Nanobody designs against a Devosiaceae thioesterase domain-containing protein

Target sequence: MTMPAIPFLDYCRIERVETPGEKPRFEVDAVAPLTNSRDAAHGGLLMTLLDVTMGQAVLAETEGATSFATMEMNVSFLRPGHGRVAATATVLRTGRSVAFVESEVRDQAGVLVAKASGLFKPIF

Starting nanobody sequence: QVQLVESGGGLVQAGGSLRLSCAASGRTSWVRAMGWFRQAPGKEREFVAAIRLSDGSTYYADSVKGRFTISRDNAKNTVYLQMNSLKPEDTAVYYCAATGRYSGIPSAEEYAYWGQGTQVTVSS

The predicted pose of the binder on its target:
């Protein structure tokens, strides 16, 4: 049983797919109803993918943290996201008060679809 | 991030029964399905049974349909494999596995997390 449930991420069918020991990696299929009017990933879907990926990276790299809260996120949408897209994240700095994180979304051809930076609060 | 511990293996006579357990711990909120695979000496690992955690859908290899039943206890993060009418050809190491994917459930390559295995030996 997956606990706790995250209904919005289940609705989007966002999958966690990294192998053990690798950085968090999340993927999703950009299909209706998750597309914009041009059959590409909705900007909100991409932001959701980036947000969860950065937050999970904070949990992975912040000793003792049990959760996180998103404080701030800046996103650049660089190219349309078609088909299956994947996000990875890099924690730039983390501590007890704040974590600085970067993330990117790429499609299956390796094209950079979106890039983000964010501030996250680890929760102990 | 997800640890899987199998138990319940052992030696049993043909026609007998065993119940395997797999306890999941760690960050299990991203697990979408859990299942059992088995590997006999000199053979490839093969799919046995799986359960999708979101809706309880079950999947079985043809060789075990009607004899094996997979079930779950959501409160304990545990899946079970009830093995009835056991045959000598069921002899193998049984591995518990978990995936964050919604599809590809019978395919071993889709499972990121694996237990250490428990031996099941069925004597004639």
């Amino acid at each position: 049983m997956t606990m706790p449930a995250i209904p919005f991420l289940d609705y989007c069918r966002i999958e966690r797919v990294e192998t053990p020991g690798e950085k968090p990696r999340f993927e999703v299929d950009a299909v209706a109803p998750l597309t914009n009017s041009r059959d590409a990933a909705h900007g909100g879907l991409l932001m959701t993918l980036l947000d969860v990926t950065m937050g999970q990276a904070v949990l992975a790299e912040t000793e003792g943290a049990t959760s996180f809260a998103t404080m701030e996120m800046n996103v650049s949408f660089l190219r349309p996201g078609h088909g299956r897209v994947a996000a990875t994240a890099t924690v730039l700095r983390t501590g007890r008060s704040v974590a600085f994180v970067e993330s990117e979304v790429r499609d299956q051809a390796g094209v950079l679809v979106a890039k983000a930076s964010g501030l996250f609060k680890p929760i102990f | 991030q997800v640890q899987l511990v199998e138990s319940g293996g052992g030696l049993v006579q043909a026609g007998g029964s065993l119940r395997l357990s797999c306890a999941a711990s760690g960050r299990t909120s991203w697990v979408r399905a859990m299942g059992w695979f088995r590997q006999a000496p000199g053979k490839e690992r093969e799919f046995v049974a799986a359960i999708r955690l979101s809706d309880g859908s079950t999947y079985y290899a043809d060789s075990v349909k009607g004899r094996f039943t997979i079930s779950r206890d959501n409160a304990k993060n545990t899946v079970y494999l009830q093995m009835n009418s056991l045959k000598p050809e069921d002899t193998a190491v049984y591995y518990c596995a978990a995936t964050g994917r919604y599809s590809g459930i019978p395919s071993a390559e889709e499972y990121a997390y694996w237990g250490q295995g428990t031996q099941v030996t069925v004597s004639s």

The site lay mostly near the target's N-terminus. It comprised loop residues M1 to A5, R13 to R16 and E18, helical residues L9, D10, Y11, V52 and Q56, and strand residues F26 and R84. Positions are numbered sequentially along each chain, without an antibody numbering scheme.

All structures and outcomes here are a structural model's predictions, plausible but unverified by experiment. Each design was compared with the best one so far, called the parent, and every replacement was in the binder.

1. The first design changed G to H at position 100 and Y to S at position 102, both in CDR3. G100 had grazed target E15 and R16, while Y102 had hydrogen-bonded to D10 and, through a backbone contact, to E15, and had rested against R13 and E15. The pair was expected to weaken binding, so the parent stayed. The model found no reliable placement. Serine probably could not span the tyrosine's contacts, though histidine may also have interfered.

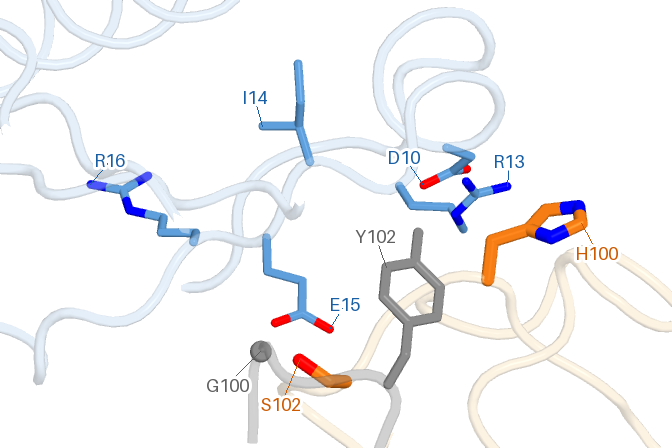
Y to S at position 102 and G to H at position 100 near target D10, R13, E15 and R16, with old side chains gray, new ones orange and target residues blue. Dashes in these pictures mark polar contacts in a single prediction; the text follows the consensus of the predictions, so the two can differ.

2. Next came S to Q at position 54 (CDR2) and G to Q at position 100. S54 had lacked a steady contact, and G100 had only brushed target E15 and R16. The predicted effect was stronger binding, and this design became the parent. Q54 lay against target D10, while Q100 met R16 and E18 and hydrogen-bonded to E18. Glutamine's reach and neutral amide plausibly suited this charged surface, outweighing a lost salt bridge between binder R101 and target E27.

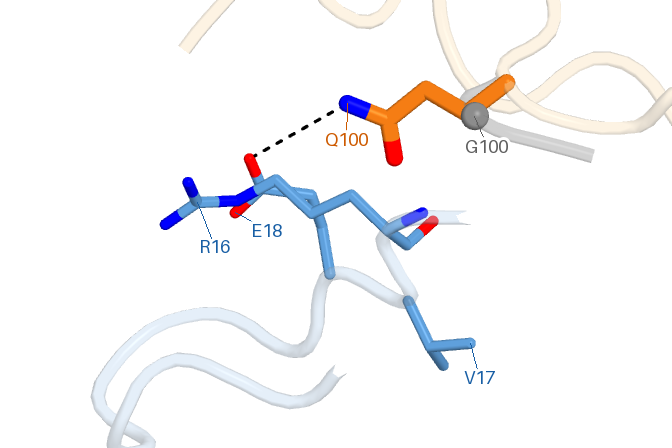
G to Q at position 100, with target R16, V17 and E18.

3. This design changed S to E at position 29 (CDR1) and S to Q at position 103 (CDR3). S29 had skimmed target A5, and S103 had no lasting partner. The variant's modelled binding was far weaker than the parent's, and it was dropped. No dependable pose emerged, which the sparse original contacts did not explain.

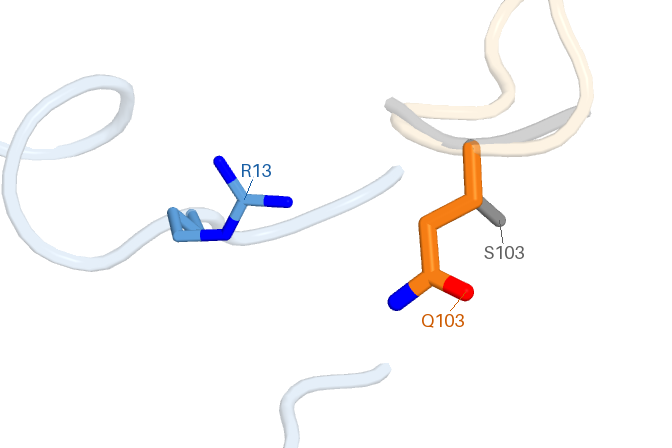
S to Q at position 103, overlaid on the parent's pose near target R13.

4. Two CDR1 replacements followed, T to F at position 28 and W to D at position 30. T28 had rested on target M1, and W30 had nestled among L9, R16, F26, V52 and Q56. Predicted association was strongly disfavored relative to the parent, which was kept. The binder could not be placed with confidence. A small, charged aspartate would poorly fill that partly hydrophobic patch, although F28 may have shared the blame.

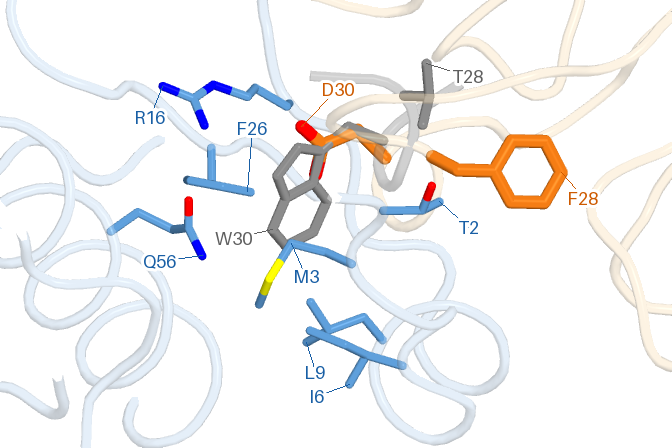
W to D at position 30 and T to F at position 28, with target M3, L9, R16, F26 and Q56.

5. Here the replacements were S to E at position 29, S to N at position 57 (CDR2) and Y to F at position 113 (CDR3). S29 and Y113 had lightly touched target A5 and E18 respectively, and S57 had held no contact. In the model, this variant engaged the target more strongly and became the parent. F113 settled against E18, E29 grazed P4, N57 stayed free, and binder N77 met target M3. Closer packing may have helped. Since E29 was tolerated here, Q103 became the likelier culprit in design 3.

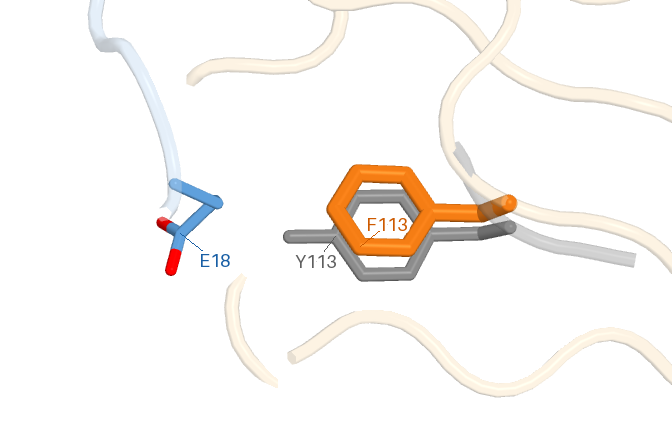
Y to F at position 113, beside target E18.

6. Within CDR3, T went to S at position 99 and S to L at position 107. Neither original residue had touched the target consistently. Binding was expected to be stronger, and both replacements were carried forward. The new residues made no steady contact either, but binder Q100 picked up packing against target E18, while binder N77 left M3. Any benefit was probably indirect, perhaps through loop shape.

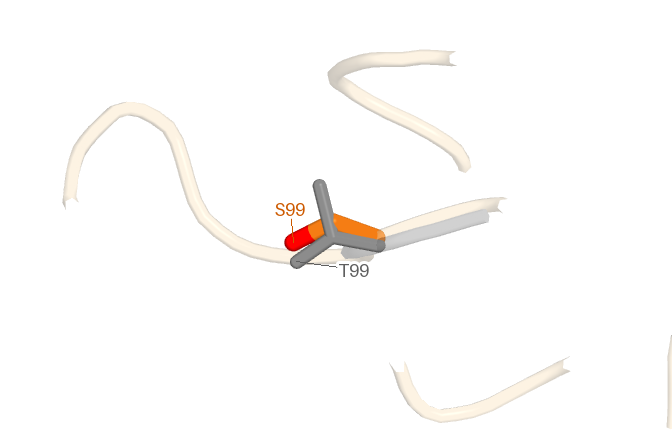
T to S at position 99, with no target residue near enough to draw.

7. This design combined R to G at position 32 (CDR1), R to G at position 101 (CDR3) and Y to L at position 102. R32 had hydrogen-bonded to the backbone of target I14, R101 had formed a salt bridge with E15, and Y102 had engaged D10, R13 and E15. The computed effect was much weaker binding, so the parent remained. No trustworthy pose was found. Removing three polar side chains probably cost too much, and the glycines may have loosened the loops.

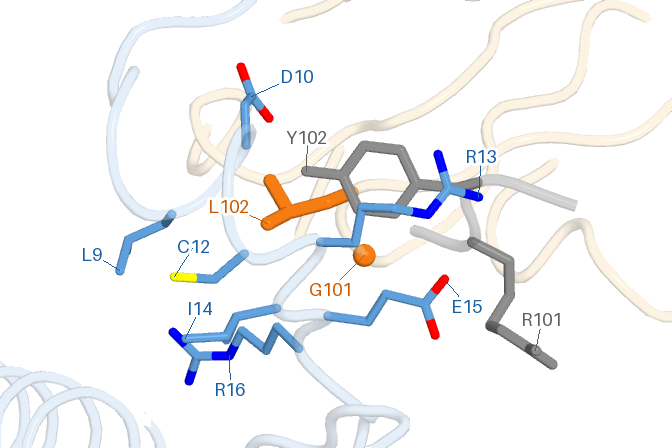
Y to L at position 102 and R to G at position 101, overlaid on the parent's pose near target D10, R13 and E15.

8. The next replacements were M to T at position 34 (CDR1), Q to R at position 54 and Q to W at position 100. M34 had no steady contact, Q54 had hydrogen-bonded to the backbone of target D10, and Q100 had met R16 and hydrogen-bonded to E18. Computed binding fell far below the parent's, and the design was discarded. Its placement was uncertain. Arginine may have been repelled by target R13, or tryptophan may have been too bulky.

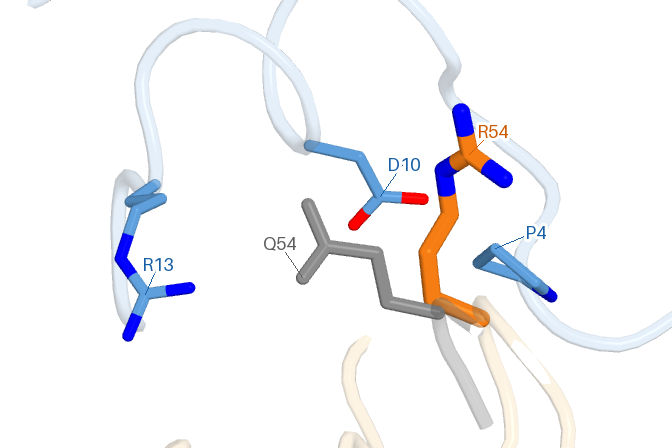
Q to R at position 54, overlaid on the parent's pose near target P4, D10 and R13.

9. This design changed M to I at position 34 and Q to W at position 54. M34 had no regular partner, whereas Q54 had lain against target D10 and bonded to its backbone. Modelled association was disfavored relative to the parent, which stayed. I34 made no steady contact, and W54 only brushed D10 and R13. Binder Q100 lost its hold on target E18, which formed a salt bridge with binder R27 instead. The rigid ring apparently could not reproduce glutamine's hydrogen bond.

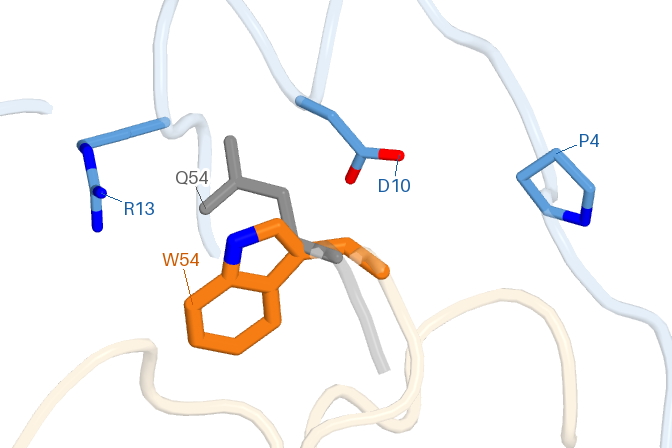
Q to W at position 54, with target P4, D10 and R13.

10. Three replacements came together: W to F at position 30, R to P at position 32 and Q to F at position 100. W30 had occupied the patch around target L9, F26 and V52, while R32 and Q100 had hydrogen-bonded to the I14 backbone and E18 respectively. The variant was predicted to engage far less strongly and was set aside. The model settled on no pose. A smaller ring, a backbone-constraining proline or the lost amide could each have been responsible.

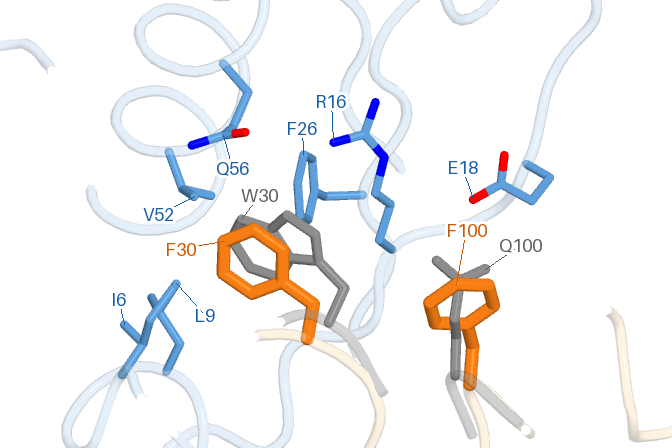
W to F at position 30 and Q to F at position 100, overlaid on the parent's pose near target L9, R16, E18 and F26.

11. Next were L to F at position 53 (CDR2) and I to L at position 105 (CDR3). L53 had just grazed target M3, and I105 had no persistent contact. The replacements were expected to strengthen binding, making this the new parent. Neither new residue touched the target steadily. Binder Q54 gained packing against target R13, while binder R32 lost its bond to I14. A small shift in fit may have helped, but the contacts gave no clear explanation.

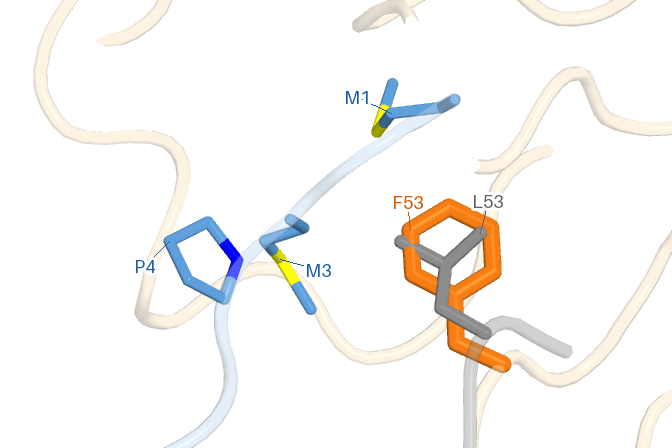
L to F at position 53, near target M1, M3 and P4.

12. This design changed R to I at position 32 and F to I at position 53. R32 had only skimmed target A5, D10 and I14, and F53 had lacked a stable contact. The predicted effect was far weaker binding, and neither replacement was kept. No credible pose was obtained. Such light contacts did not account for this, though R32 might have supported the loops or complemented the charge of target D10.

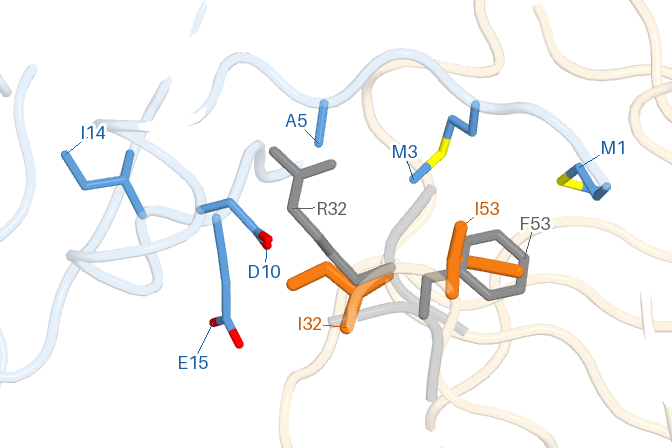
R to I at position 32 and F to I at position 53, overlaid on the parent's pose near target M3, A5, D10 and I14.

13. Here E went to V at position 29 and Y to K at position 102. E29 had brushed target M3, P4 and A5, while Y102 had lain along D10, R13 and E15, making two hydrogen bonds. This variant's computed binding was much weaker than the parent's, so the parent stood. The pose was unresolved. Lysine might seem suited to two acidic neighbors, but it lacked the flat ring and would have approached the positive R13.

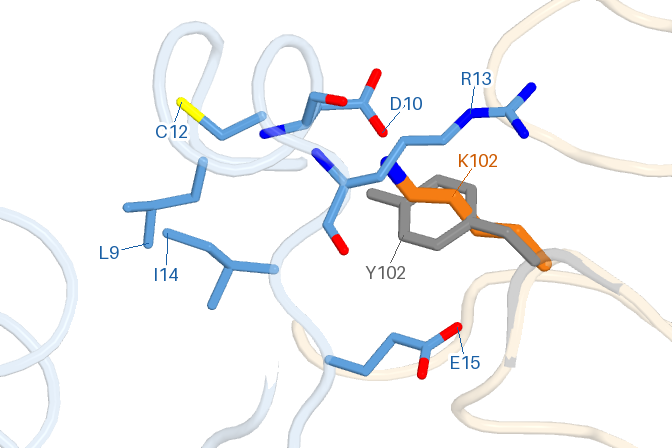
Y to K at position 102, overlaid on the parent's pose near target D10, R13 and E15.

14. This design paired R to G at position 32 with Y to Q at position 102. R32 had made glancing contacts with target A5, D10 and I14, and Y102 had engaged D10, R13 and E15. Predicted association was heavily disfavored, leaving the parent unchanged. The model offered no convincing arrangement. Glutamine could hydrogen-bond but probably could not match the ring's packing, and losing R32 may have added to the cost.

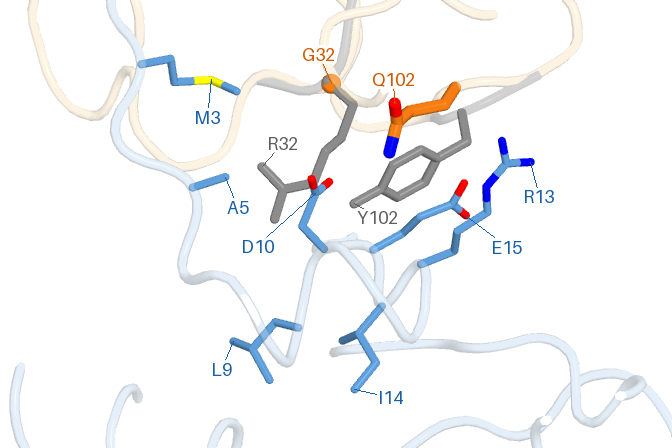
Y to Q at position 102 and R to G at position 32, overlaid on the parent's pose near target A5, D10, R13 and E15.

15. Two neighbors exchanged identities, R to Y at position 101 and Y to R at position 102. R101 had formed a salt bridge with target E15 despite the nearby positive R84, and Y102 had bonded to D10 and E15. In the model, this variant engaged far less strongly and was rejected. It had no reliable pose. The loop's composition was unchanged, suggesting that the exact placement of charge and ring mattered.

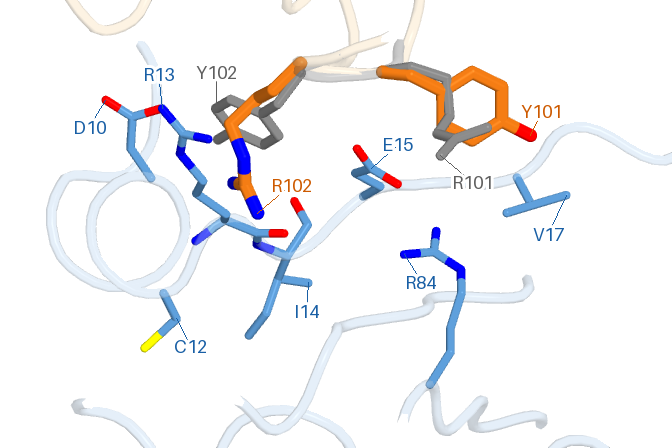
R to Y at position 101 and Y to R at position 102, overlaid on the parent's pose near target D10, R13, E15 and R84.

The best overall was design 11, which also carried the replacements from designs 2, 5 and 6. Its predicted binding was far stronger than the starting nanobody's, with moderate confidence in the interface.

Final sequence: QVQLVESGGGLVQAGGSLRLSCAASGRTEWVRAMGWFRQAPGKEREFVAAIRFQDGNTYYADSVKGRFTISRDNAKNTVYLQMNSLKPEDTAVYYCAASQRYSGLPLAEEYAFWGQGTQVTVSS

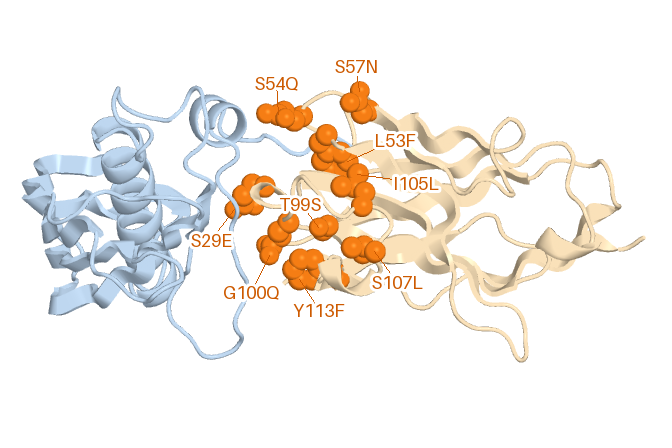
The whole final complex, with the target pale blue, the binder pale orange and side chains that differ from the start as orange spheres.

The predictions favored a binder with one large aromatic anchor, W30, against target L9, R16, F26, V52 and Q56. Along the charged stretch of the target, they favored binder Y102, with a ring and hydroxyl for D10, R13 and E15, and a positive R101 for E15. Long, neutral hydrogen-bonding side chains suited the flanks, with binder Q54 at target D10 and R13, and binder Q100 at R16 and E18. Binder F113 added packing on E18.

The predictions argued against shrinking W30, replacing Y102 or R101, or putting bulky rings at positions 54 and 100. Keeping R32 also looked prudent despite its light contacts. Extra positive charge deserved caution, since binder R27, R52 and R101 already lay near target R16, R13 and R84 respectively. Because every design combined replacements, each of these preferences remained an inference.